Client: Which surface of the target does this minibinder cover? The target is an HTH asnC-type domain-containing protein.

Target sequence: MLDAYDRKLLALLQEDARQTHDALAEAVNLSPTAVTRRLKRLRSEGIIRREVALVDPALFGRTLRLVVNVMLQRAQAPLVDAFKAAMDAAPEVMECYNVTGRPDFVLMVLVRDMGDYERFARAHLMNNPHVREFESLVVINTCKYRTAVPADPD

Starting binder: SERKWDLTVYIEYEGEKAKVKVEGGFFYVEFLGEKLKLNTKEFFAYLSELIKKYNKSFILIFKAKN

This is the structural model for those sequences.
């Protein structure tokens, strides 16, 4: 069970993970030793799942993002699992959601340009025997993107 | 055997819709006063140029159906 100190530490770390234990201790009103113990526990228990750097994709020429709605030939468990595995293996696929509603999957795809997208779509969607239809929508602007889980209200 | 895909491309800029027909491995495009016959590689390069040039005033939806 997370206590109030744990929740405050997680909120701070989700905004900036490079804070020192001394800075965190001051912010949450704990000793640095107590912060160290709590962070070790939060990591070992898997409450903090991963710690990664977020980089600007434009530095790698990847400035084109697409939302891709995918309809499978049949929404049966083996085909769903095969499609999940195929998307998991494709580095261009940043997010893959199995959803309720008309599409079976919604993908977030990140590529350099439409030629790059055509190659991705051909290799991973058009040549996939389980895919019946897909619809690609070019993202004009990423208006909001957050990784921090909203805190409970007081 | 190789699967056949019906492709539909919606392109619009400031209320003008492109006419795009896909036939015989070519994309026939009438848009912004131009008529073009493009193979697949040329067409997707053309789409990239449109995105770069017309940015936020531009609509592009690409559908493929088997």

Consultant: It covers a helical patch including target M114, Y117, E118 and M126, and the neighbouring strand from R132 to V138. The binder's last strand pairs with that strand, its helix lies over M114, and its own R3 and W5 reach the stretch from M126 onward. Every structure and binding effect here is predicted by computation, not measured.

Client: Suppose someone swaps R3Y, L7G and I51V into the binder. Is that an upgrade?

Consultant: No, a large predicted downgrade. Binder R3 normally hydrogen-bonds to the backbone of target N128 and V131, L7 grazes M126, and I51 rests against M114 and V138. This candidate has no reliable placement. Glycine may loosen the first strand, but the three effects cannot be separated.

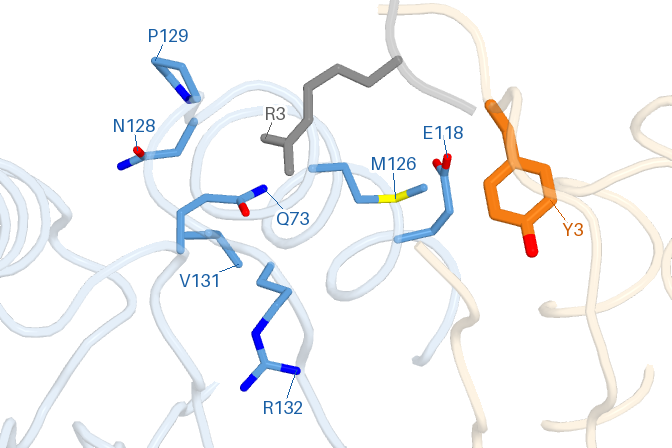
R3Y is overlaid on the earlier pose near target N128, P129 and V131, with the old side chain gray, the new orange and target residues blue. In every panel, a dashed line is a polar contact in that particular model; a bond that most other predictions lack is treated as absent in the text.

Client: Say we engineer in F44L and K63M. Gain, loss, or no real change?

Consultant: A large predicted loss. In the running best, the binder's helix sets F44 against target M114 and E118, while K63 on its last strand meets E135. The candidate's position is uncertain; losing the aromatic face, the positive charge or both could be responsible.

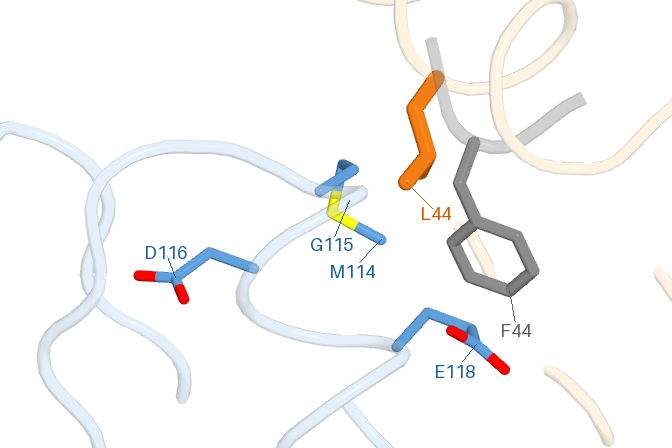
F44L is overlaid on the earlier pose beside target M114 and E118.

Client: Can the T8I candidate out-bind the running best?

Consultant: No, the prediction is a tie. Neither side chain at this first-strand position keeps contact with the target. Elsewhere, binder F62 adds a hydrogen bond to target S136 and K63 a salt bridge to E133, without evident benefit.

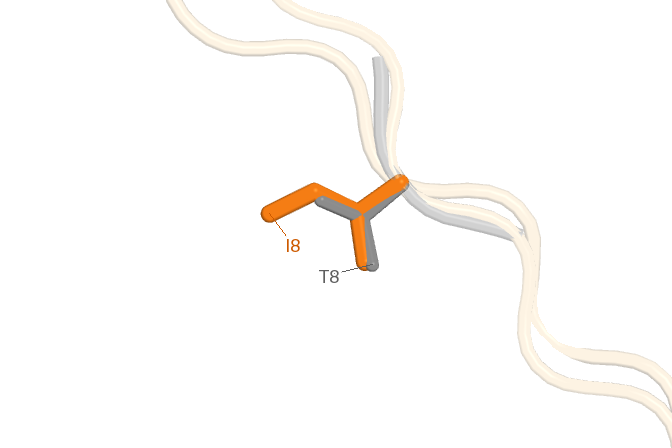
T8I is shown with no target residue near enough to draw.

Client: Rate L47W as positive, negative, or null for affinity.

Consultant: Strongly negative, by prediction. Binder L47 lies in the helix against target M114, and with tryptophan there, no dependable complex emerges. The double ring is probably too bulky for a space that suits leucine.

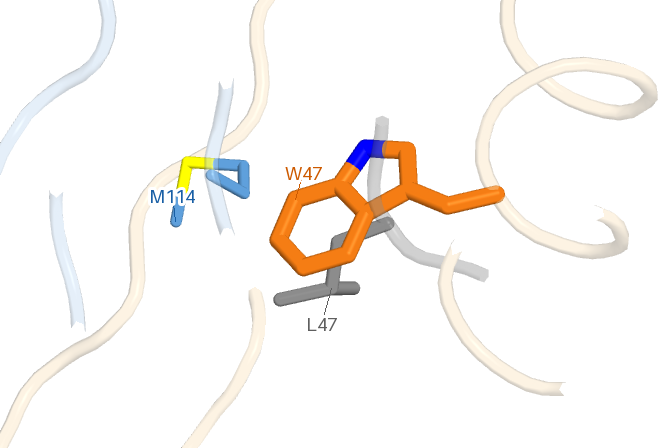
L47W is overlaid on the earlier pose next to target M114.

Client: How does W5F rate as a modification?

Consultant: Harmful to predicted binding. On the binder's first strand, W5 hydrogen-bonds to the backbone of target M126 and touches M126, V131, R132 and F134. Phenylalanine is smaller and lacks the ring NH, keeping only the packing with M126 and F134. That likely explains the drop, despite an added bond from binder F62 to target S136.

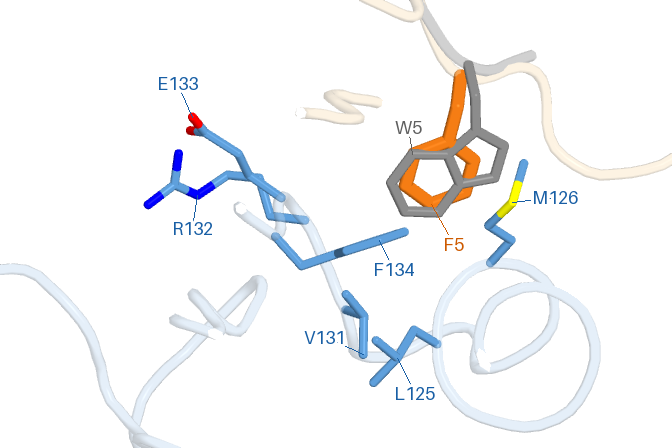
W5F appears among target M126, V131, R132 and F134.

Client: Suppose we put in L60W, F62W and N66Y. Would binding be upgraded?

Consultant: No, a downgrade is expected. On the binder's last strand, W60 keeps target M114 and V138 and adds L66, while W62 extends beyond F134 to Y117, A121 and M126. Terminal Y66 meets target R132 as asparagine does. The broader contacts don't explain the decline, though two tryptophans might crowd the interface.

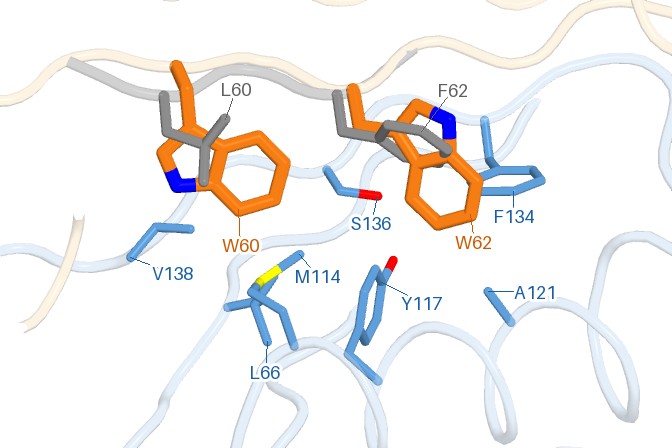
F62W and L60W appear with target L66, M114, Y117, A121, F134 and V138.

Client: Say we introduce R3M, F62N and K63G. Does binding gain, lose or hold?

Consultant: It loses heavily in the prediction, with no trustworthy bound arrangement. Methionine cannot copy binder R3's hydrogen bonds to the target loop, asparagine lacks F62's ring for target F134, and glycine removes the side chain beside target E135. Any of these could contribute.

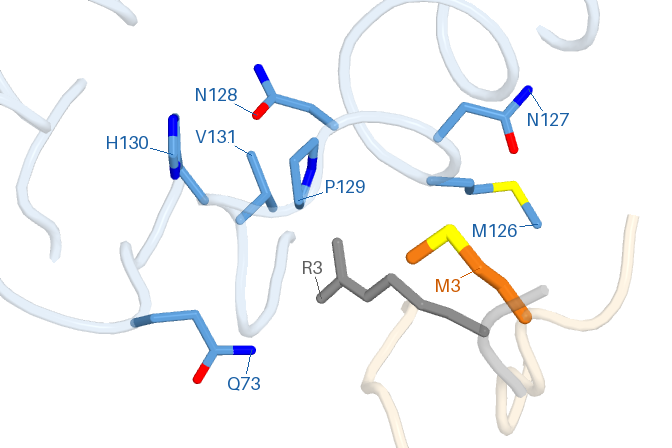
R3M is shown by target N128, P129 and V131.

Client: Can a candidate with R3N, I51M and F62K beat the running best?

Consultant: No, it is predicted to fall far short, and its pose is unresolved. Asparagine may be too short to reach target N128 and V131, methionine reshapes the contact with M114 and V138, and lysine would bring charge beside nonpolar F134. None is isolated here.

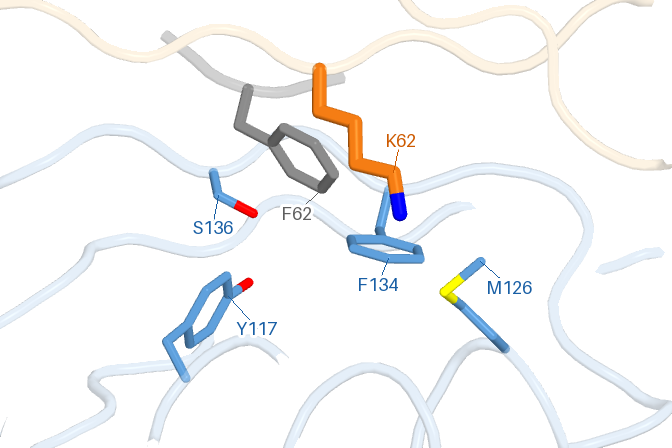
F62K is overlaid on the earlier pose near target Y117, M126 and F134.

Client: Rate R3I, W5F and F44V together: positive, negative, or null?

Consultant: Very negative for computed affinity. The replacements remove the groups that binder R3 and W5 use to bond with the target backbone, and shrink F44, which covers target M114 and E118. No clear pose remains. W5F is unfavorable alone, and its companions seem to deepen the loss.

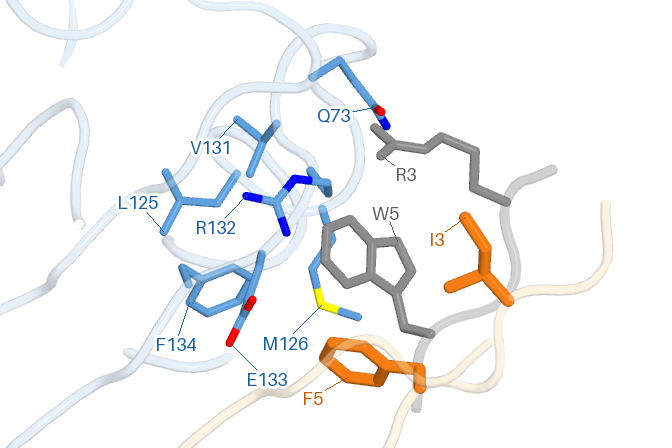
W5F and R3I are overlaid on the earlier pose around target M126, V131 and F134.

Client: And how does W5F rate when paired with F62Y?

Consultant: Neutral, the predictions suggest. Binder F5 again loses tryptophan's hydrogen bond. Y62 keeps target F134, adds M126, and pairs its backbone with F134 instead of S136. Since W5F alone does worse, tyrosine appears to compensate, perhaps by helping cover the same nonpolar patch.

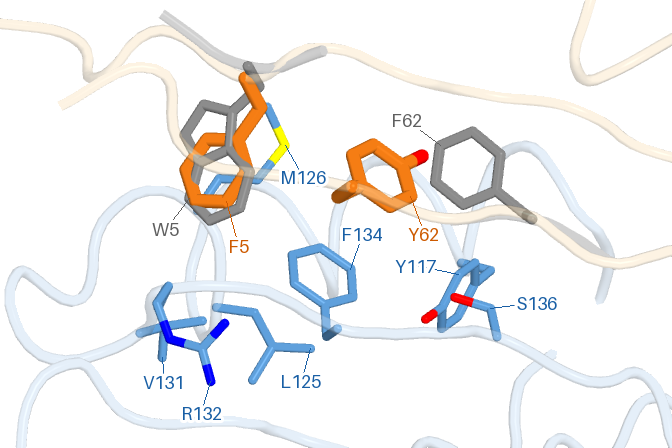
W5F and F62Y appear with target Y117, M126, F134 and S136.

Client: Suppose someone swaps in W5I and F44Y. An upgrade?

Consultant: No, a steep modelled downgrade, without a credible placement. Isoleucine lacks binder W5's broad ring and its donor for the backbone of target M126. Tyrosine adds a hydroxyl where F44 meets target M114 and E118, and it may fit poorly. The starting binder remains the running best.

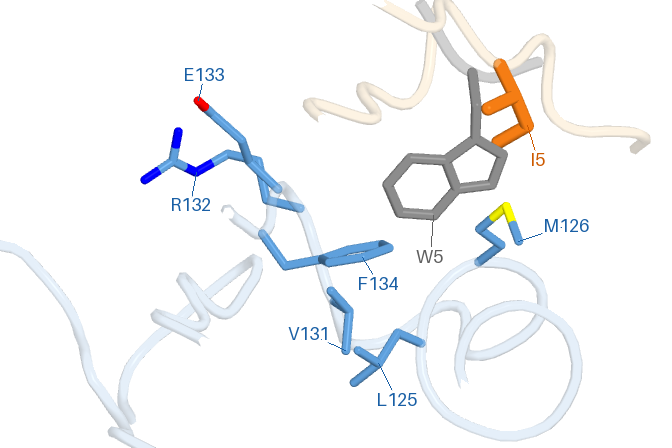
W5I is shown beside target M126, V131 and F134.

Client: Say we engineer in K4E and K56R. Gain, loss, or no real change?

Consultant: A predicted gain, and both carry forward. These are binder loop positions: residue 4 has no lasting target contact either way, and residue 56 only brushes target I140 before and after. The contacts leave the improvement unexplained.

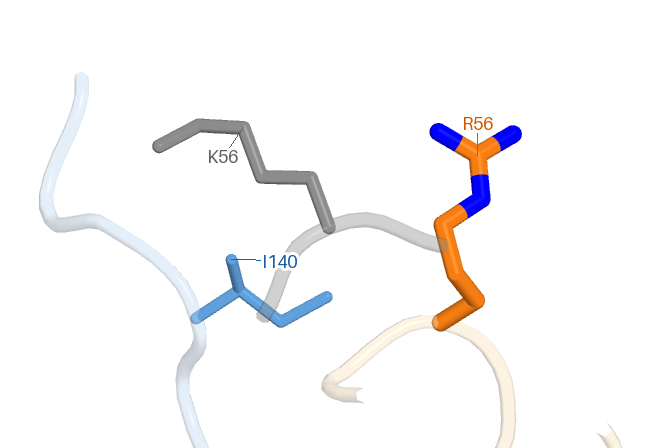
K56R is shown near target I140, with the earlier binder overlaid on the candidate's pose.

Client: Can adding F58I out-bind that running best?

Consultant: Yes, in the prediction it can, so it stays. On the binder's last strand, F58 leans on target M114 and V138; I58 gives up M114, keeps V138 and forms a backbone hydrogen bond with it. Isoleucine favors strand geometry, which may improve the pairing. Binder F44 also gains target Y117, L60 gains M114, and N55 bonds to the backbone of I140.

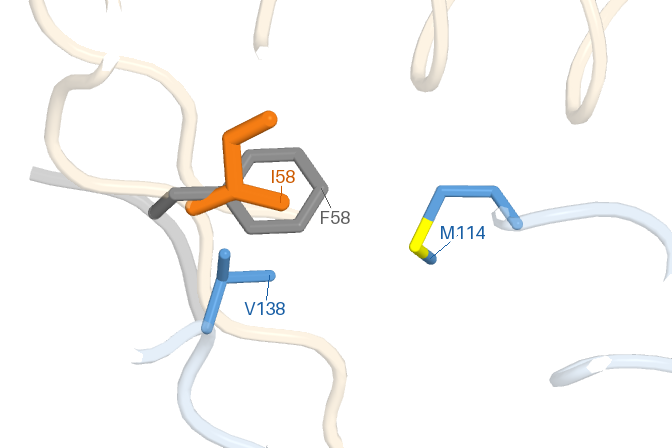
F58I appears next to target M114 and V138.

Client: Rate R56I, S57P and F62Y as positive, negative, or null.

Consultant: Positive for expected affinity, and all three join the running best. In the binder loop, I56 loses its faint touch on target I140, while P57 settles against I140, which serine only skims. Proline may also steady the loop. Y62 keeps the contacts F62 now has with target Y117, M126 and F134, and binder L60 picks up Y117. No single replacement can claim the credit.

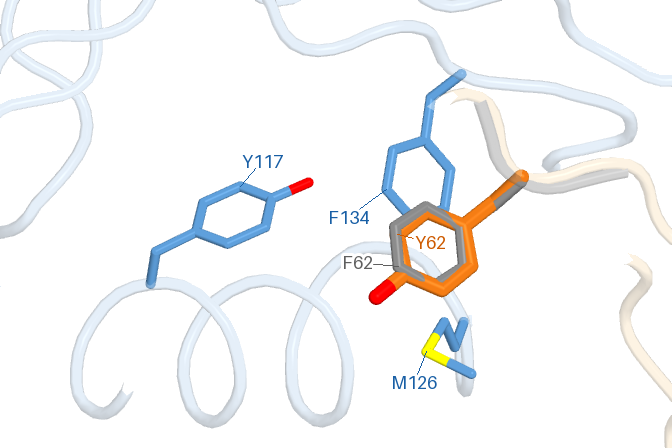
F62Y is shown among target Y117, M126 and F134.

Client: How do W5M and I59L rate as a modification?

Consultant: Harmful, as modelled. Binder M5 retains target M126 and F134 but loses V131, R132 and the hydrogen bond, much as phenylalanine does. Strand residue 59 shifts from target E135 to L137. Binder F44 and L60 also lose Y117, and L60 loses M114, so either replacement may be costly.

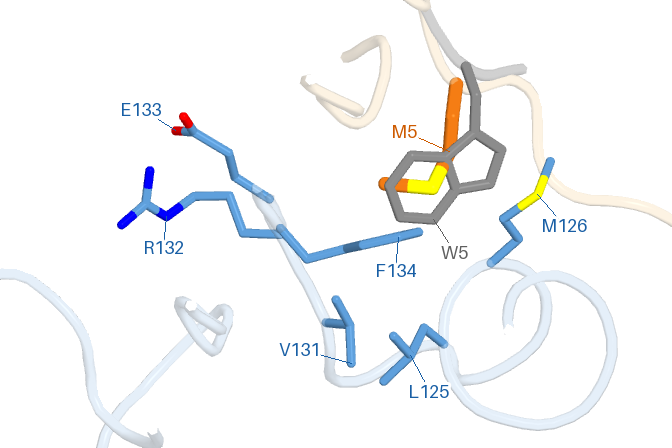
W5M appears with target M126, V131, R132 and F134.

Client: Suppose we swap in N55Y and L60Y. Would that upgrade binding?

Consultant: No, it is a large predicted downgrade. Binder loop residue 55 just grazes target I140 either way. Y60 keeps leucine's contacts with target M114 and Y117 and adds packing against S136. However, binder T40 comes off target E118, F44 off Y117, and the I58 side chain off V138. The larger ring may push its neighbours away, though N55Y could contribute.

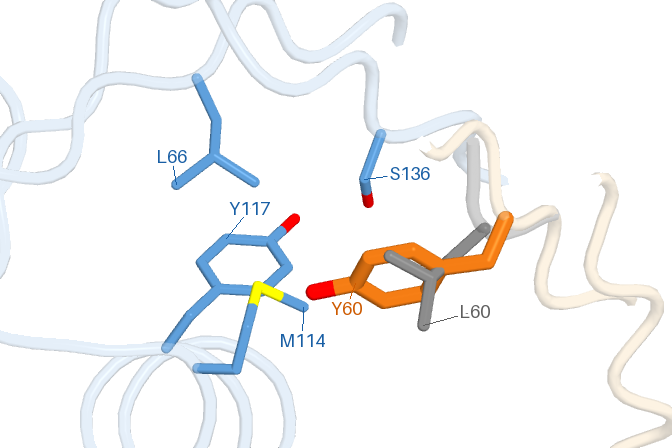
L60Y is shown beside target L66, M114, Y117 and S136.

Client: Which design comes out best overall?

Consultant: The one carrying K4E, K56I, S57P, F58I and F62Y, with position 56 passing through arginine. Its predicted binding is far better than the start's, and its interface is modelled with confidence.

Final binder: SEREWDLTVYIEYEGEKAKVKVEGGFFYVEFLGEKLKLNTKEFFAYLSELIKKYNIPIILIYKAKN

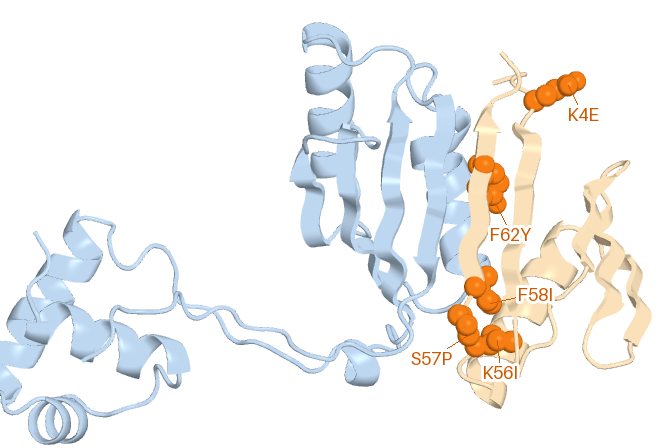
The whole final complex shows the target in pale blue and the binder in pale orange, with side chains that differ from the start as orange spheres.

Client: So what does this target want from a binder?

Consultant: The predictions favor a strand paired along the target's own, with binder I58, L60, Y62 and A64 making backbone hydrogen bonds to target V138, S136, F134 and R132 respectively. They favor branched isoleucine at 58, leucine at 60, and a single aromatic ring at 62, with P57 leading in against target I140.

On the binder helix, the preferred design keeps nonpolar F44, L47 and I51 around target M114, while S48 bonds to its backbone. Near the binder's N-terminus it keeps two hydrogen-bond donors: long R3, whose role is never isolated, and W5, which combines broad packing with a bond to target M126.

They disfavor smaller side chains lacking that donor at 5, and tryptophan at 47. Candidates with large rings at 60, asparagine or lysine at 62, or replacements of F44 also fare poorly, though always alongside other changes. Extra contacts alone do not ensure better predicted binding; fitting the available space appears to matter more.